Designing a minibinder against a Borreliaceae nucleoside 2-deoxyribosyltransferase superfamily protein

A lysine stands out on one of this target's helices, offering a binder both a charged tip and a long nonpolar stem. Near it lie leucines, phenylalanines and glutamates. The starting binder has 68 residues and meets this surface with two helices.

Target sequence: MKIYLASPFFKEEEIKLRDEVLKFLEEFNLEVFSPEHHAVKKMGLLEKVDYKFANRDIREKIREVDLKELVSSDIVLALVNYVDSGTAYERGFAFAKKIPSIDFFKDKQDSDFYNLMYSDCAAAFSNYKDLREGILTFKELWIKFKGDNENFRTFFDYLKAKLGNKLKKIFTTLPANEKCGC

Starting binder: MSPEERVRRAMDRSFDDFMRAFAQLDARGGSEEEAEALVAAFIKSFRAFRRELRAIAEAEARRRRRSR

A model of the two together, with the target as the first chain:
Amino acid sequence: MKIYLASPFFKEEEIKLRDEVLKFLEEFNLEVFSPEHHAVKKMGLLEKVDYKFANRDIREKIREVDLKELVSSDIVLALVNYVDSGTAYERGFAFAKKIPSIDFFKDKQDSDFYNLMYSDCAAAFSNYKDLREGILTFKELWIKFKGDNENFRTFFDYLKAKLGNKLKKIFTTLPANEKCGC
Amino acid sequence: MSPEERVRRAMDRSFDDFMRAFAQLDARGGSEEEAEALVAAFIKSFRAFRRELRAIAEAEARRRRRSR
């Protein structure tokens, strides 16, 4: 399963959250693409490129790599703690391509901080415990489609067409731990 | 058959049953409430199978640590 990590990386707090999430994602043994880290490597550049100050030709090539990687991804994971036009663009692109998205809103107590244009996500989580359970659920579903991302997208698009925002509630709701599985 | 294989086969049957049930519900114009209940029950069941697989893996790890 491949995850496209949609997140800002221009301020110290944004970089810190992205790097923390990248480290968290290592436990799942998944392919992860992060625009800043992995786009430079795919272009064969030896040094970190600052997207804000890169020349126009480099920025256009980075954009091409990022969009190619996004289109080939099974899931978009968006870090939505900070307002960022790049993240919003990528989430909108995922919506148009019917790629299911997960929004991560670390340490916030409700989704009132969402831009209304983000309301189409498949699930939204505010902590790593819940995000872990969400990612594992999507990974097991993806296995049922044998790595066919077109069939995986069609499945989620079909459910979303029937359920609308209720689909998000289903995938976001934690199982009640009122009974021990002993 | 291993305990893991037994659980994975049960997950496959549950998934196939869900896909058929959802297609039948959609074909007869079932309500949004019916669809929500069906999908919610499936996801709850699917997560329960995943927890069972994790418990199997943990039990195997404990057995490998025992030595004679």

All structures and outcomes here are computed predictions, not measurements. Each mutant is made from the incumbent, the best design so far, and compared with it. Residues numbered up to 68 are the binder's, and higher numbers are the target's.

1. Q: F42, on the binder's second helix, packs against the target's L141. What does F42Y do?
A: It ranks worse, so the starting design remains the incumbent. Y42 still meets L141, but nearby F46 no longer does. The added hydroxyl may disturb the packing of these neighboring rings.

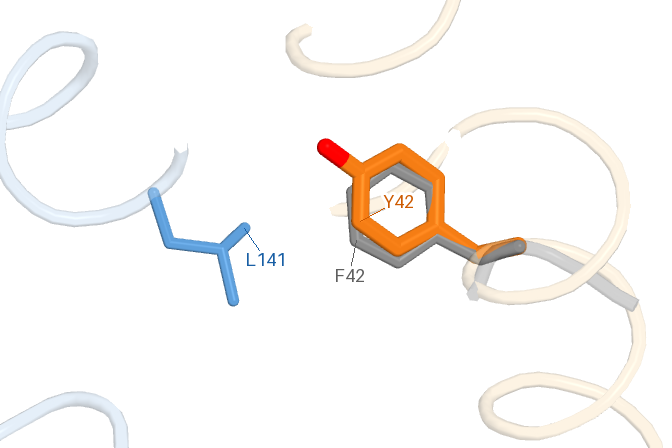
F42Y beside L141, with the old side chain gray, the new one orange and target residues blue. These views use one predicted model apiece and draw its polar contacts as dashes; a bond that most other predictions lack is treated as absent in the text.

2. Q: On the second helix, A35 only grazes K162 and L163, while I43 rests on I170 and F171. How does A35F+I43L fare?
A: Predicted affinity rises, and both edits are carried forward. F35 lies against K162 and L43 keeps the isoleucine's partners, although V39 leaves L159 and A40 leaves I170. The ring may usefully cover the lysine's stem, but neither edit is tested alone.

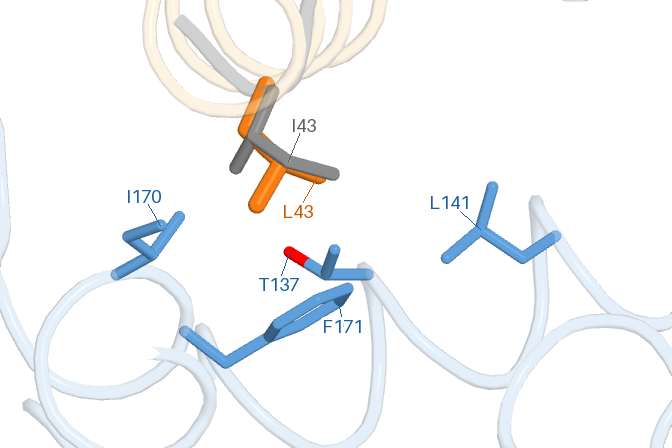
I43L with the target's T137, L141, I170 and F171.

3. Q: First-helix R8 and D12 form salt bridges with E140 and K144, respectively, and second-helix V39 touches L163 and I170. What follows from R8K+D12A+V39L?
A: The mutant ranks worse and is dropped. K8 and A12 merely brush K144, so both bridges are gone. L39 adds L159, while L43 loses I170. The lost charge pairing plausibly outweighs the extra packing.

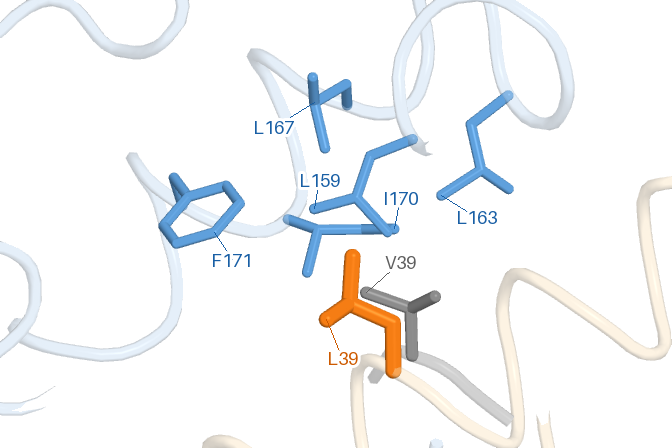
V39L among the target's L159, L163, L167, I170 and F171.

4. Q: D12 pairs with K144, first-helix F18 packs on F155, and F35 lies against K162. What is expected of D12Y+F18H+F35Y?
A: The combination is predicted to be severely damaging and is discarded. The binder can no longer be placed reliably, so there are no new contacts to explain the result. Removing a charge while making two nonpolar rings more polar may be too much at once.

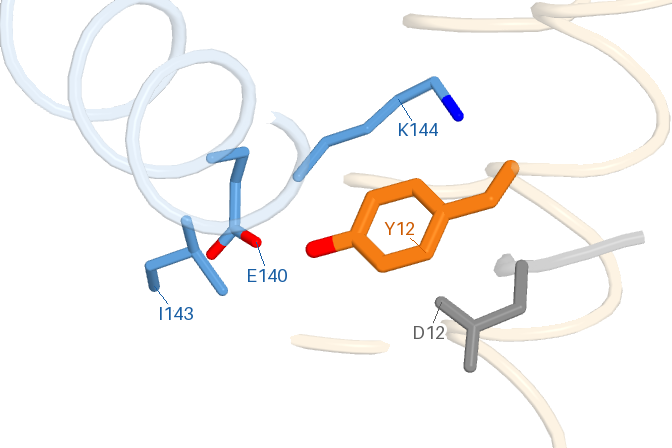
D12Y near the target's E140, I143 and K144.

5. Q: D12E+V39I lengthens both the acid that pairs with K144 and the side chain touching L163 and I170. How does it rank?
A: Far worse, leaving the incumbent in place. E12 keeps the salt bridge, and I39 trades I170 for L159. Elsewhere, R8 loses E140 and F15 loses F145. The longer side chains may shift the first helix, though the blame cannot be divided between them.

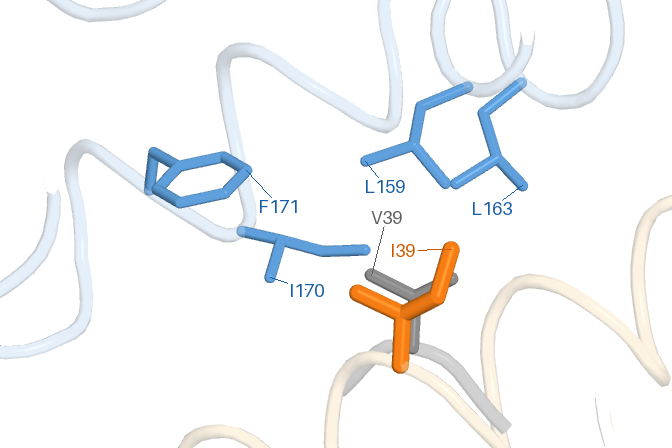
V39I with the target's L159, L163, I170 and F171.

6. Q: Along the second helix, A40 grazes I170 and R51 has no lasting target contact. R50 forms a salt bridge with E133 and lies over L136 and E140. What does A40L+R50W+R51I do?
A: Predicted affinity falls, and the edits are dropped. L40 reaches I170 as L43 loses it, and I51 finds no partner. W50 still covers L136 and E140 but cannot pair with E133, a likely cost on this acidic patch.

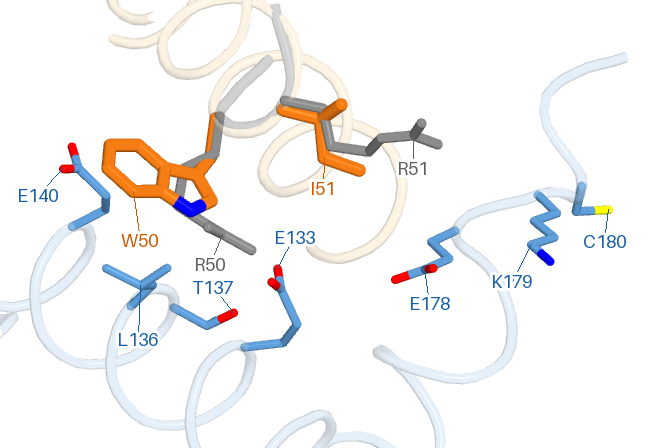
R50W and R51I, with target residues including E133, L136, T137 and E140.

7. Q: M11, on the first helix, packs against K144. What is the effect of M11S?
A: It is predicted to be advantageous and joins the incumbent. S11 forms a hydrogen bond with K144. R50 gains a hydrogen bond to T137 and a salt bridge with E140, which R8 gives up. A small hydroxyl side chain probably suits the lysine's charged tip better than methionine does.

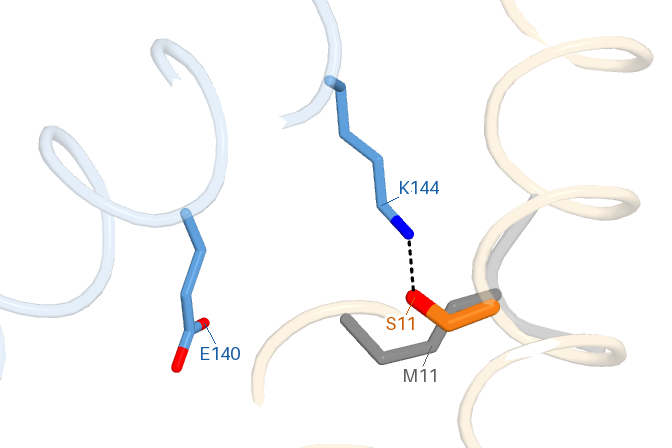
M11S beside the target's E140 and K144.

8. Q: K44, on the second helix, makes no sustained contact with the target. How does K44R compare?
A: The edit is predicted to be tolerated, ranking about the same, and is not kept. R44 also lacks a steady partner, which probably explains why exchanging these positive side chains matters little.

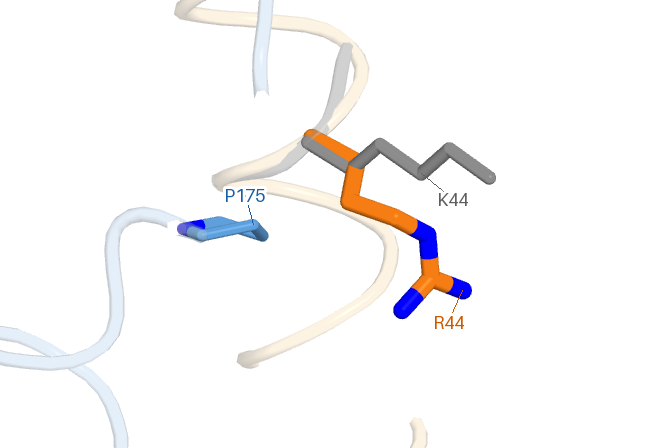
K44R with the target's P175.

9. Q: With S11 in place, D12 still pairs with K144 and F18 rests on F155. What comes of D12E+F18W?
A: Predicted affinity falls sharply, and the incumbent stays. E12 hardly reaches K144, W18 holds no steady contact, and M19 loses F145. Both replacements may be too large for their places. D12E has now appeared in two heavy losses, though never alone.

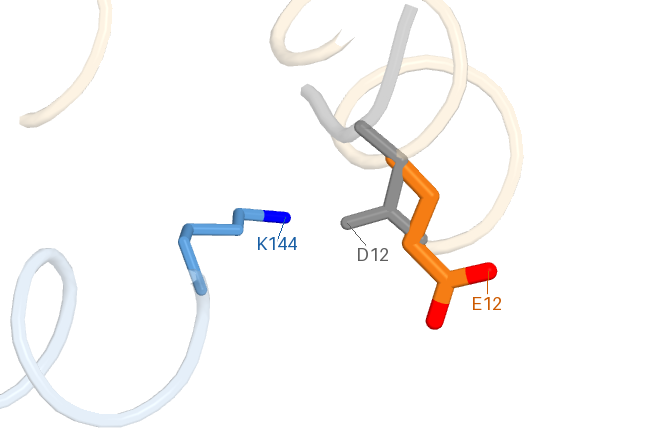
D12E beside the target's K144.

10. Q: S11 hydrogen-bonds to K144, first-helix F22 packs on Y158 and L159, and R51 has no regular partner. How does S11G+F22Q+R51A rank?
A: It ranks worse and is set aside. G11 cannot make the side-chain hydrogen bond, Q22 keeps only Y158, and A51 remains unengaged. M19 also leaves F145. Losing the serine hydroxyl or placing a polar amide on a nonpolar patch could each contribute.

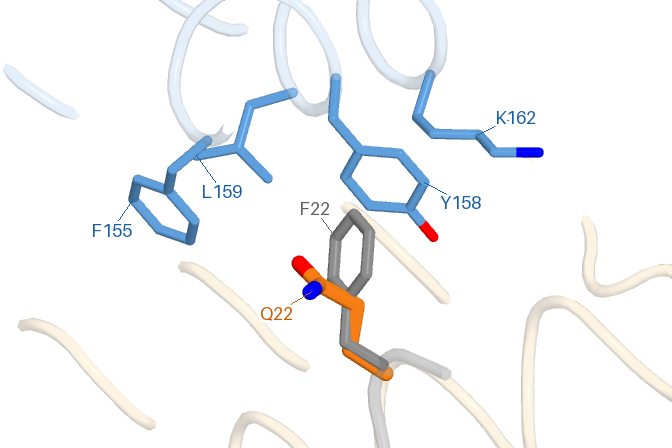
F22Q with the target's F155, Y158, L159 and K162.

11. Q: F15, on the first helix, contacts K144 and F145. F22 contacts Y158 and L159, and V39 sits on L163. What is predicted for F15Y+F22M+V39W?
A: Severe damage, so none of the edits is kept. W39 spreads across L159, L163, L167, I170 and F171, but M22 retains only Y158. Y15 exchanges F145 for L141, and M19 loses F145 too. The bulky tryptophan or the new hydroxyl may unseat the first helix, so broader contact need not mean a better fit.

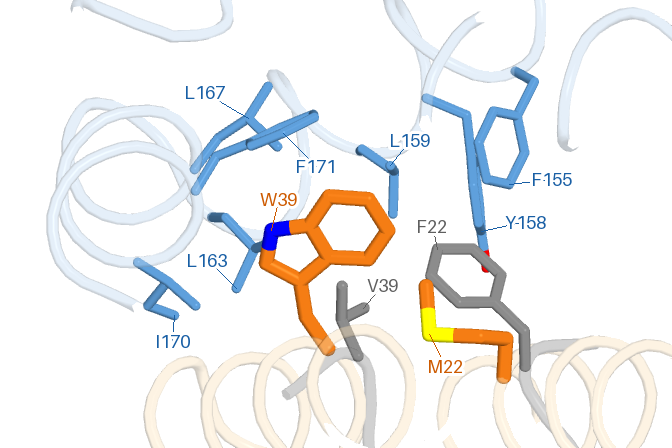
V39W and F22M, with target residues including Y158, L159, L163, I170 and F171.

12. Q: Second-helix E36 pairs with K166 and packs against it and I170. R50 bridges E133 and E140, hydrogen-bonds to T137 and lies on L136. What does E36D+R50Y do?
A: The mutant ranks worse and is dropped. D36 keeps K166 but no longer reaches I170. Y50 packs on L136 and E140 without the arginine's polar bonds. As with tryptophan, a ring seems a poor substitute for positive charge here, although E36D may share the cost.

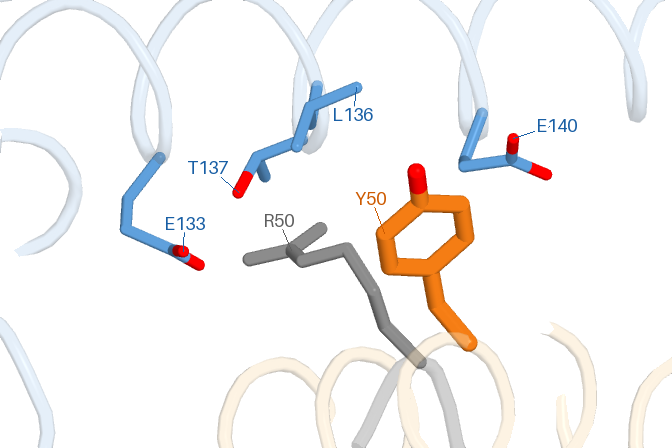
R50Y with the target's E133, L136, T137 and E140.

13. Q: A40 makes only glancing contact with I170. What is the effect of A40V?
A: Predicted affinity is essentially unchanged, and A40 stays. V40 packs on I170 while L43 loses that contact, as happened in the mutant carrying L40. The gain and loss may simply cancel.

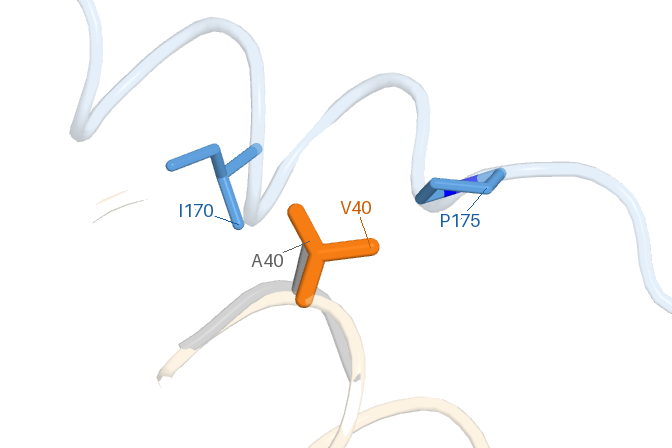
A40V near the target's I170 and P175.

14. Q: F22 touches Y158 and L159, and F42 touches L141. F46, on the second helix, lies against E140, L141 and K144. How does F22L+F42Y+F46L fare?
A: It ranks better, and all three edits enter the incumbent. L22 keeps Y158, L46 keeps E140 and L141, and Y42 only skims L141 and K144. These thinner contacts do not explain the gain. Since F42Y alone was predicted to be damaging, the smaller L46 may make room for the tyrosine, or the leucines may offset its cost.

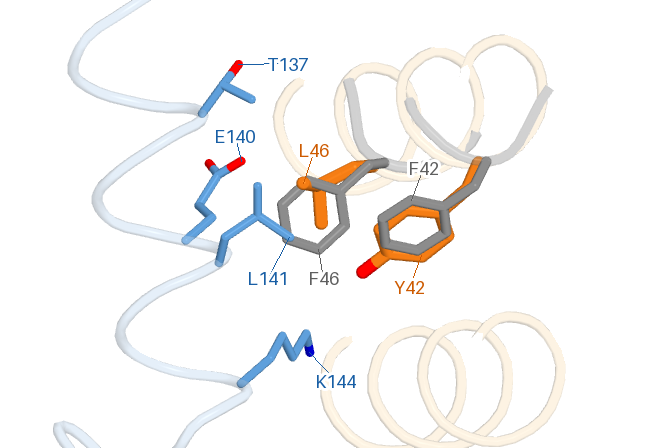
F46L and F42Y with the target's T137, E140, L141 and K144.

15. Q: R8 now just brushes K144, and Y42 lightly touches L141 and K144. What follows from R8Y+Y42R?
A: Predicted affinity drops steeply, and the incumbent stands. Y8 has no stable partner, and R42 remains at the edge of L141 and K144. M19 loses F145, L46 loses E140, and D26 loses its hydrogen bond to Y158. A positive charge beside K144 may be repelled, though R8Y could also contribute.

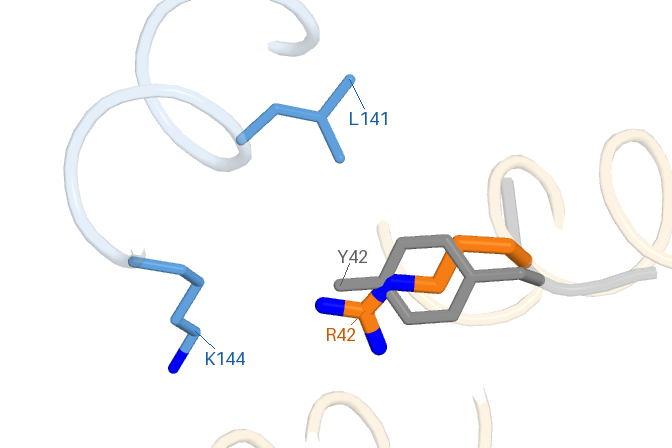
Y42R beside the target's L141 and K144.

The best design overall is mutant 14, which carries M11S+F22L+A35F+F42Y+I43L+F46L. It ranks far better than the start, and its interface is predicted with confidence.

Final binder: MSPEERVRRASDRSFDDFMRALAQLDARGGSEEEFEALVAAYLKSLRAFRRELRAIAEAEARRRRRSR

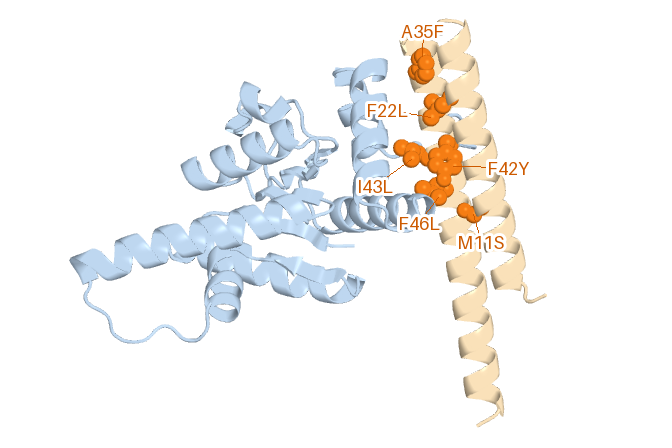
The final complex, with the target pale blue, the binder pale orange and side chains that differ from the start as orange spheres.

What does this target want from a binder? The predictions favor short polar partners for K144: serine at position 11 for a hydrogen bond and aspartate at 12 for a salt bridge. They favor nonpolar side chains across the middle of the site. There, F15, F18 and M19 cover F145 and F155, L22 meets Y158, and F35 lies along K162. V39 sits on L163, L43 on I170 and F171, and L46 on L141.

Complementary charges border this core. R50 pairs with the target's E133 and E140, and R54 with E133. At the other end, D26 pairs with K162, and E32, E33 and E36 with K166, though most of these positions were never varied.

The predictions argue against replacing D12 or F18, enlarging V39, putting a ring at 50 or placing arginine at 42. Those warnings come from combined edits, so they are tentative for any one position. Tyrosine at 42 is favored only in the company of L22 and L46, while valine at 40 and arginine at 44 offer no predicted gain.